Interviewer: How does a nanobody grip a surface where small hydrophobic patches lie among charged side chains and exposed backbone? That is the problem posed by this site on transcription elongation factor GreB from Myxococcota.

The target sequence is: MSNPNYITPAGARRLSEELGRLRSKDRPRTVQEVADAAAQGDRSENAEYIYGKRKLREIDRRMRYLTKRLESAMLVDPGQQRGNKVFFGATIDIEEESGARHTYQIVGEDETDSKSGKISWRSPVGRALLGKTAGDVVVVNRPVGDVELEILAVRYIPQVLPPRQPEPEVPVTADLDLSDDDDDDDDSEDDAS

The starting nanobody is: QVQLVESGGGVVQTGDSLMLSCTVSGHTSKIASAGWFRQTPRKQREFVAAIIPEIDYYIYGNSVKGRFTVSRDNAKNMVYLRMNSLKPEDTAVYFCAVNKNGNLNFRSEEYQSYWGQGTQVTVSS

Designer: Its CDR2 loop meets the target around Pro9, Arg13 and Leu70, while CDR3 follows the target from Glu71 to Leu75. Numbering is sequential along each chain, with no antibody scheme. All structures and binding changes here are computed, not measured.

Interviewer: Each candidate alters the working design, the best so far, and I'll name binder residues first, then their target partners. Tyr57 rests on Ser16 and Leu70. Leu104 packs against Ala73 and Leu75 and pairs backbones with Ala73. Do Tyr57Val and Leu104Val make a better binder?

Designer: No, a far poorer one is predicted, with no reliable pose. Valine may be too short to reach either patch, though the two substitutions can't be separated.

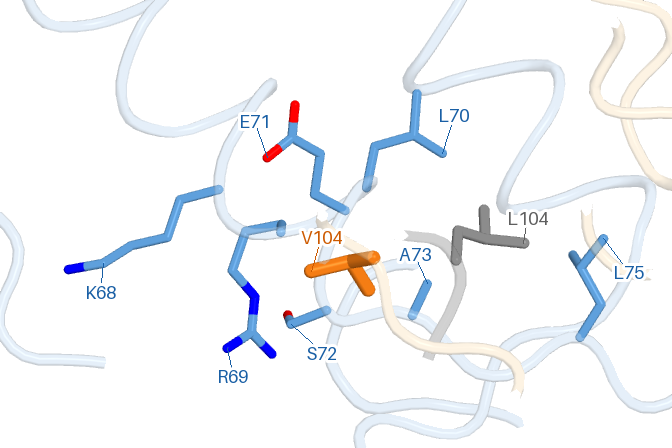
Leu104Val overlaid on the earlier pose near Ala73 and Leu75, with the old side chain gray, the new one orange and target residues blue. Throughout, dashed lines are the polar contacts of just the one model drawn; only those that persist from model to model count as bonds in the text.

Interviewer: Ala34 has no steady partner, and Asp56 leans on Arg164. How does the candidate with Ala34Val and Asp56Glu bind?

Designer: More tightly, by prediction, so both are carried forward. Glu56 keeps the packing and hydrogen-bonds to the Arg164 backbone, plausibly thanks to its longer reach. The binder's Asn103 also settles on the target's Met74. Val34 stays clear of the target but could help indirectly.

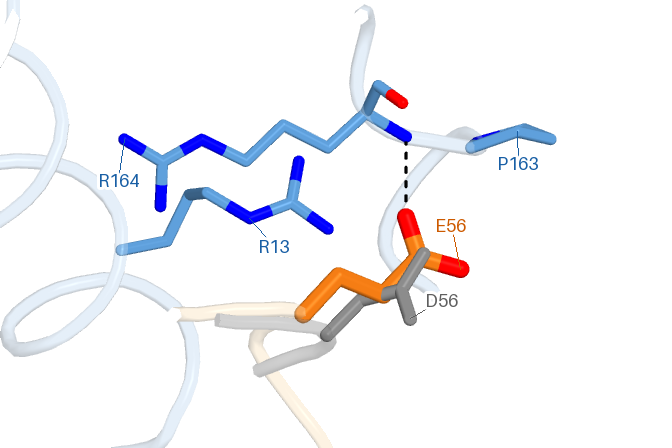
Asp56Glu beside the target's Arg13, Pro163 and Arg164.

Interviewer: Ile55 sits against Pro9, Ala12 and Arg13, with a backbone hydrogen bond to Arg13. Asn103 touches Met74. Do Ile55Met and Asn103His compromise recognition?

Designer: Yes, severely in the prediction, and no dependable pose emerges. Flexible methionine may fit less snugly than branched isoleucine, or the histidine ring may be responsible.

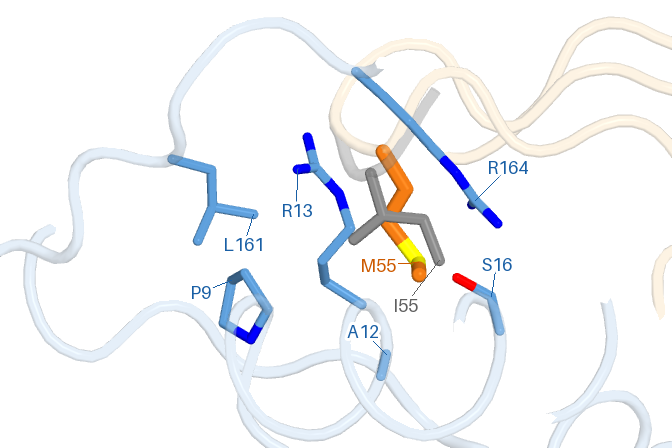
Ile55Met overlaid on the earlier pose near the target's Pro9, Ala12 and Arg13.

Interviewer: Asn99 has no steady contact, and Asn105 only grazes Glu71 and Ser72. What would you anticipate from Asn99Ala with Asn105Arg?

Designer: A predicted improvement, and both join the working design. Ala99 makes no steady contact and Arg105 still only grazes those residues, so contacts don't explain it. Longer-range attraction to Glu71 or a better-shaped CDR3 is conceivable.

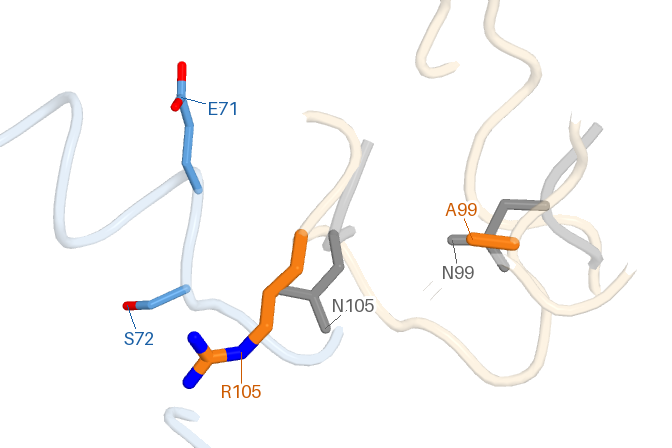
Asn105Arg and Asn99Ala, with the target's Glu71 and Ser72.

Interviewer: Asn101 brushes Met74, while Gln112 has no regular partner. Is the version with Asn101Thr and Gln112Trp a better binder?

Designer: No, it's predicted to be much poorer. Neither new residue holds the target. The binder's Tyr57 gains Leu19, but Ile55 loses a backbone hydrogen bond to Arg164 present in the working design, and Arg107 stops packing on Glu71. The effect seems indirect, perhaps through loop shape.

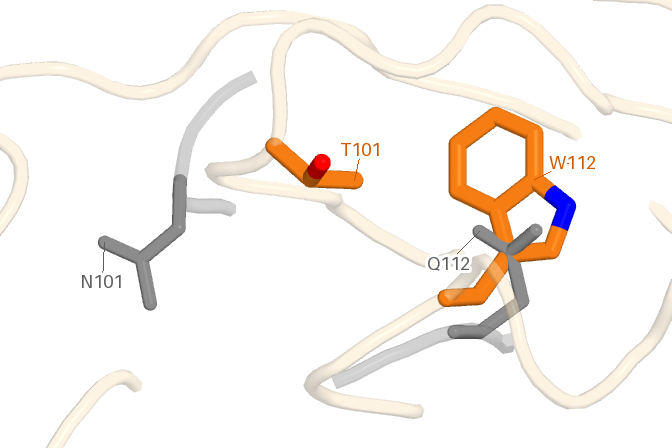
Asn101Thr and Gln112Trp, with the old binder overlaid on the new pose and no target residue close enough to draw.

Interviewer: Tyr57 lies on Ser16 and Leu70, and Phe106 on Glu71. Describe binding with Tyr57Phe and Phe106Leu.

Designer: It's modelled as far weaker. Phe57 trades Ser16 for Leu19, Thr67 and Glu71, keeping Leu70, and Leu106 packs and pairs backbones with Glu71. The binder's Ile55 loses its backbone bond to Arg13 and gains one to Ser16. CDR2 may be slipping from its seat despite the added contacts.

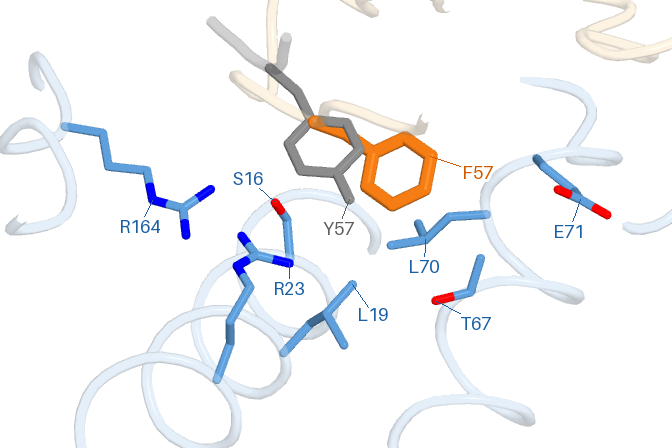
Tyr57Phe among the target's Ser16, Leu19, Thr67, Leu70 and Glu71.

Interviewer: Pair Tyr57Phe, on that Ser16 and Leu70 patch, with Gln112Trp, away from the target. Is recognition compromised?

Designer: Yes, it's expected to suffer badly, and the binder finds no convincing placement. Either the missing hydroxyl or the bulky tryptophan could be the cause.

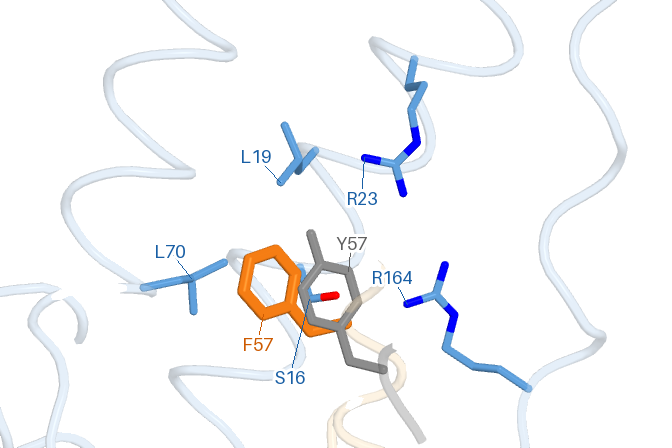
Tyr57Phe near the target's Ser16, Leu19 and Leu70.

Interviewer: And what would you anticipate from Tyr57Phe with Asn101Thr, where the asparagine skims Met74?

Designer: A steep predicted decline. Phe57 keeps both partners and adds Leu19, Thr101 loses touch, and the binder's Tyr58 gains a backbone bond to Arg23 while Ile55 loses its own to Arg164. The recurring losses with Phe57 suggest the hydroxyl matters, though it has no evident partner in the working design and is never removed alone.

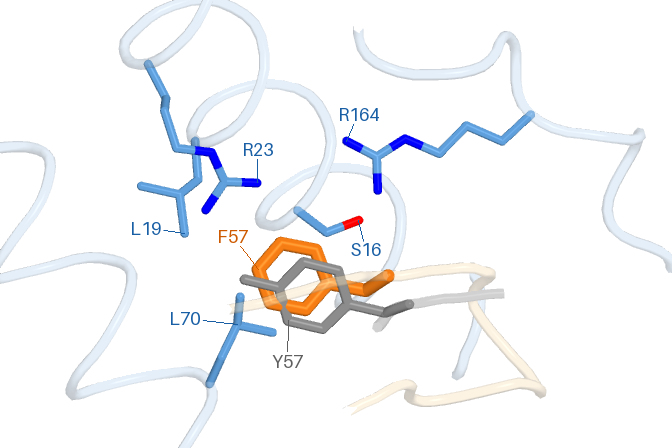
Tyr57Phe with the target's Ser16, Leu19, Arg23 and Leu70.

Interviewer: Ile59 lightly touches Glu71, and Arg105 skirts Glu71 and Ser72. Do Ile59Tyr and Arg105Ile give a better binder?

Designer: No, the prediction is far poorer, without a trustworthy pose. Such faint contacts explain little, though losing a positive charge near Glu71 or crowding it with a ring could hurt.

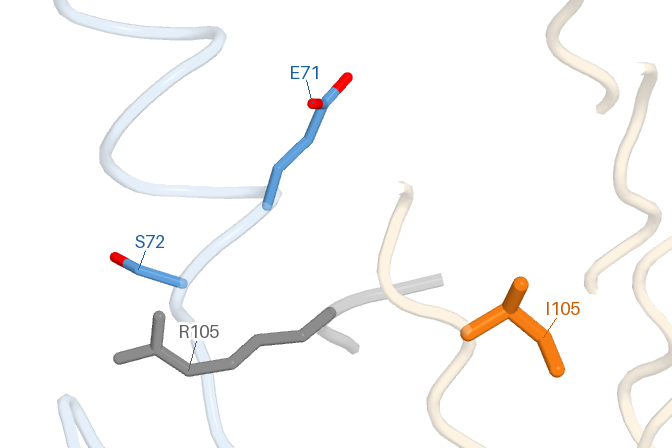
Arg105Ile overlaid on the earlier pose beside the target's Glu71 and Ser72.

Interviewer: How does the nanobody bind with Tyr57Arg and Phe106Tyr, replacing the rings on Ser16 and Leu70 and on Glu71?

Designer: More weakly in the model, and in a shifted pose. Arg57 keeps Leu70 but approaches the target's Arg23, which probably repels it. Tyr106 moves to Met1 and Ser72. The binder's Glu54 gains a salt bridge with Arg13, but both it and Ile55 leave Pro9.

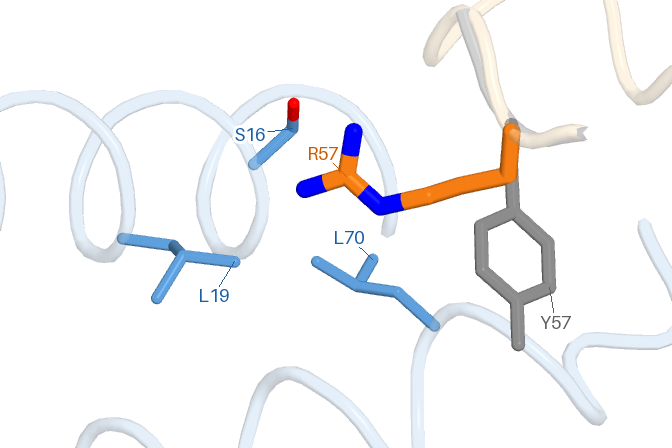
Tyr57Arg near the target's Ser16, Leu19 and Leu70, with the old binder overlaid on the new pose.

Interviewer: Gly102 pairs backbones with Leu75, and Asn103 rests on Met74. Do Gly102Glu and Asn103Met compromise recognition?

Designer: Yes, the computed loss is large. Glu102 touches Met74 but lacks the Leu75 bond, and Met103 turns to Pro4. Glycine may permit a backbone shape that residues with side chains adopt poorly.

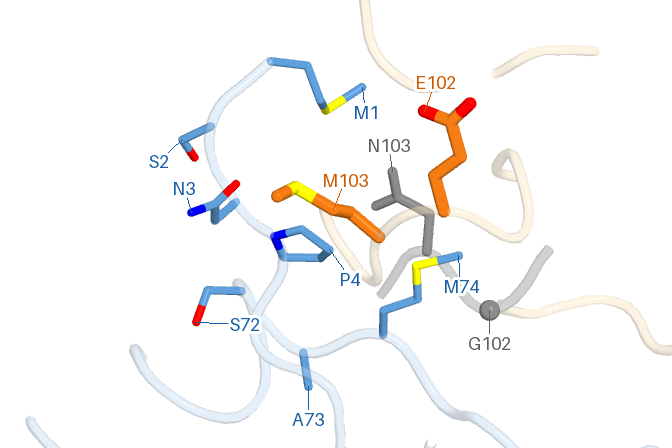
Gly102Glu and Asn103Met near the target's Pro4, Ala73 and Met74.

Interviewer: Ile55 covers Pro9, Ala12 and Arg13, with backbone bonds to Arg13 and Arg164, and Gly102 bonds to Leu75. What do you anticipate from Ile55Tyr with Gly102Gln?

Designer: A large predicted decline, with no settled pose. Tyrosine may overfill the isoleucine's spot, and glutamine may disturb the backbone pairing.

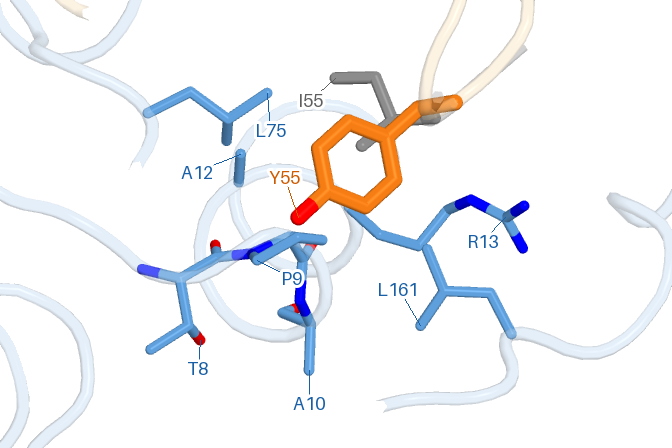
Ile55Tyr overlaid on the earlier pose near the target's Pro9, Ala12 and Arg13.

Interviewer: Take Ile55Leu at that same spot, with Glu56Asp, where the glutamate packs on Arg164 and bonds to its backbone. Is that a better binder?

Designer: No, it's predicted to be poorer. Both new residues keep their packing partners, but the hydrogen bonds at both positions disappear. Isoleucine's branching and glutamate's length may be what aligns those bonds.

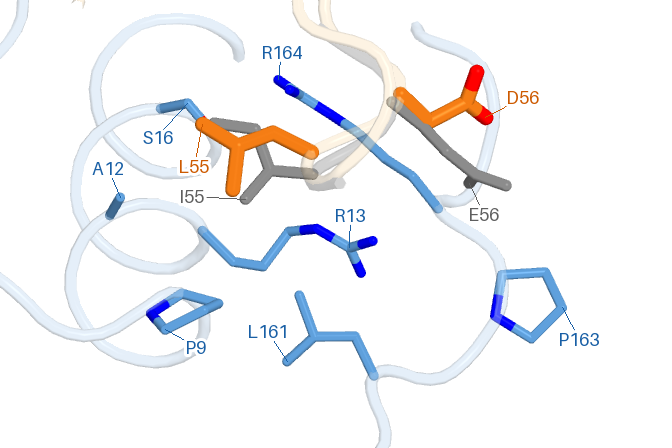
Ile55Leu and Glu56Asp with the target's Pro9, Ala12, Arg13 and Arg164.

Interviewer: Describe binding when those residues, set against Pro9, Ala12, Arg13 and Arg164, undergo Ile55Val and Glu56Ile.

Designer: It's computed to be much weaker. Again the packing survives and the hydrogen bonds go, and new contacts elsewhere, such as the binder's Ile31 on Leu75, don't compensate. Isoleucine's side chain cannot hydrogen-bond, and valine branches as isoleucine does, so branching alone doesn't appear to preserve this pair's hold.

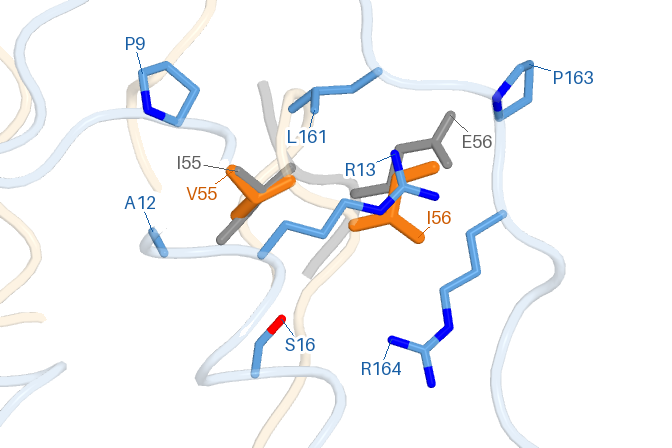
Ile55Val and Glu56Ile with the target's Pro9, Ala12, Arg13 and Arg164.

Interviewer: Does Ile55Leu, at the Pro9 patch, compromise recognition when combined with Phe106Arg, at the ring touching Glu71?

Designer: Yes, heavily by prediction, leaving no credible pose. Leucine accompanies a milder loss earlier, so Arg106 may add harm, despite the acid nearby.

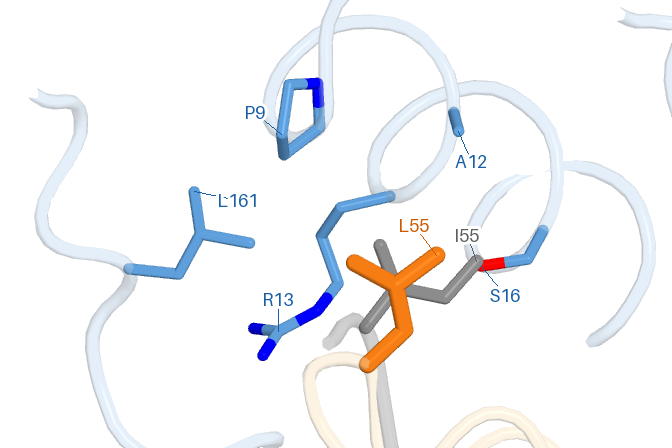
Ile55Leu overlaid on the earlier pose near the target's Pro9, Ala12 and Arg13.

Interviewer: Leu104 holds Ala73 and Leu75, while Arg107 packs on Glu71 and forms a salt bridge with it. What would Leu104Phe and Arg107Asn bring?

Designer: A sharp predicted decline, and the binder can't be placed reliably. Asparagine cannot make the salt bridge, and phenylalanine may be too bulky beside the paired backbones.

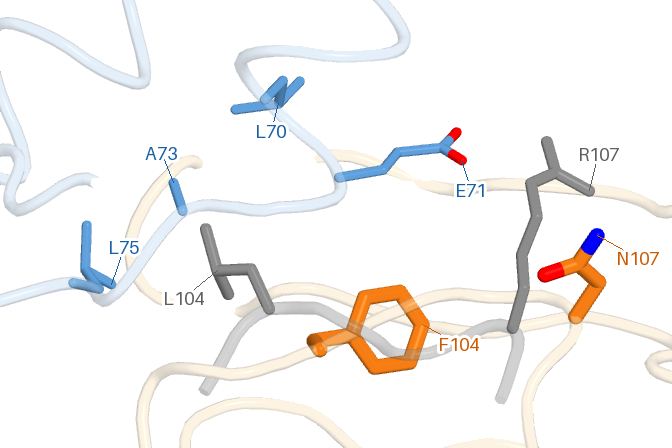
Leu104Phe and Arg107Asn overlaid on the earlier pose near the target's Glu71, Ala73 and Leu75.

Interviewer: Lys30 just reaches Gln80, and Phe106 lies on Glu71. Do Lys30Ser and Phe106Leu make a better binder?

Designer: No, they're predicted to be on par, so the working design stays. Neither new residue keeps a steady contact, Ile55 loses its Arg164 bond and Arg107 its Glu71 packing. Possibly in compensation, the binder's Ala32 meets Leu75 and Tyr57 packs on and hydrogen-bonds to Glu71. Leu106 being tolerated here points toward Tyr57Phe in their earlier pairing.

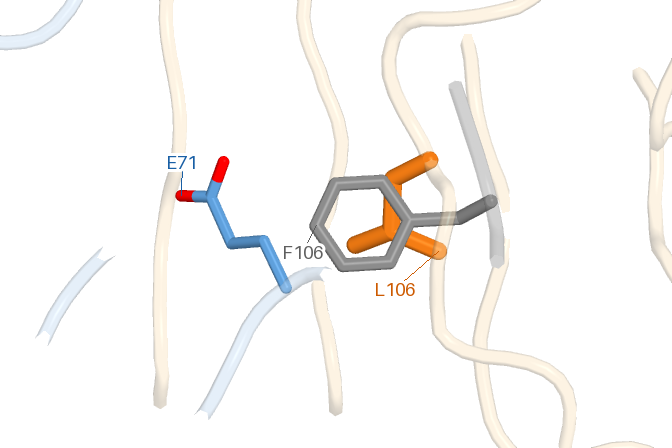
Phe106Leu near the target's Glu71.

Interviewer: Ile55 occupies the patch of Pro9, Ala12 and Arg13, and Arg107 bridges to Glu71. How does the candidate with Ile55Glu and Arg107His bind?

Designer: Far more weakly, according to the prediction, with no well-defined pose. Glutamate puts charge on a partly hydrophobic surface, which Arg13 may not offset, and mostly neutral histidine is probably a poor partner for Glu71.

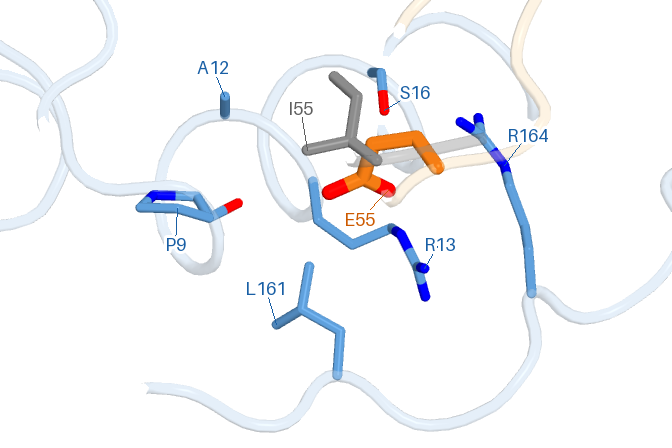
Ile55Glu overlaid on the earlier pose near the target's Pro9, Ala12 and Arg13.

Interviewer: Which design comes out best overall?

Designer: The one carrying Ala34Val, Asp56Glu, Asn99Ala and Asn105Arg. It's predicted to bind far better than the start, with moderate confidence in its interface.

Its sequence is: QVQLVESGGGVVQTGDSLMLSCTVSGHTSKIASVGWFRQTPRKQREFVAAIIPEIEYYIYGNSVKGRFTVSRDNAKNMVYLRMNSLKPEDTAVYFCAVAKNGNLRFRSEEYQSYWGQGTQVTVSS

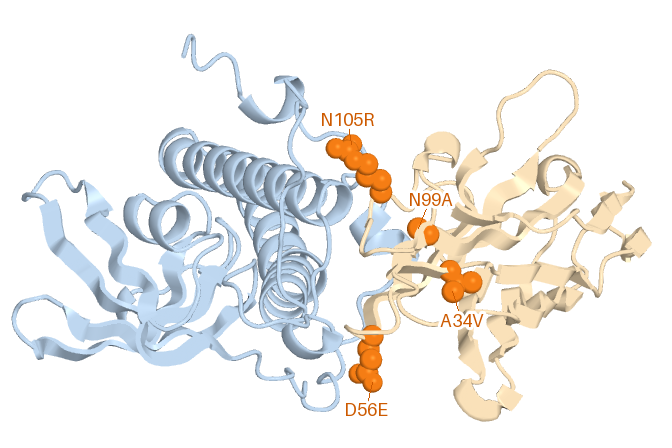
The final complex, with the target pale blue, the binder pale orange and side chains that differ from the start as orange spheres.

Interviewer: So what does this target want from a binder?

Designer: In CDR2, the predictions favor hydrophobic Ile55 fitted against the target's Pro9, Ala12 and Arg13, Glu56 long enough to reach the Arg164 backbone, and Tyr57, hydroxyl included, on Ser16 and Leu70. In CDR3, they favor Gly102 and a medium-sized Leu104 pairing backbones with the target's Leu75 and Ala73, Asn103 on Met74, and positive Arg107 bridging to Glu71. Val34, Ala99 and Arg105 accompany predicted gains with little direct contact, and position 106 can accept leucine.

They disfavor reshaping Ile55 or Tyr57, adding a side chain at 102, placing positive charge near the target's Arg23, removing it near Glu71, and trading hydrogen bonds for extra packing. Because the substitutions come in pairs, each single-position preference remains an inference.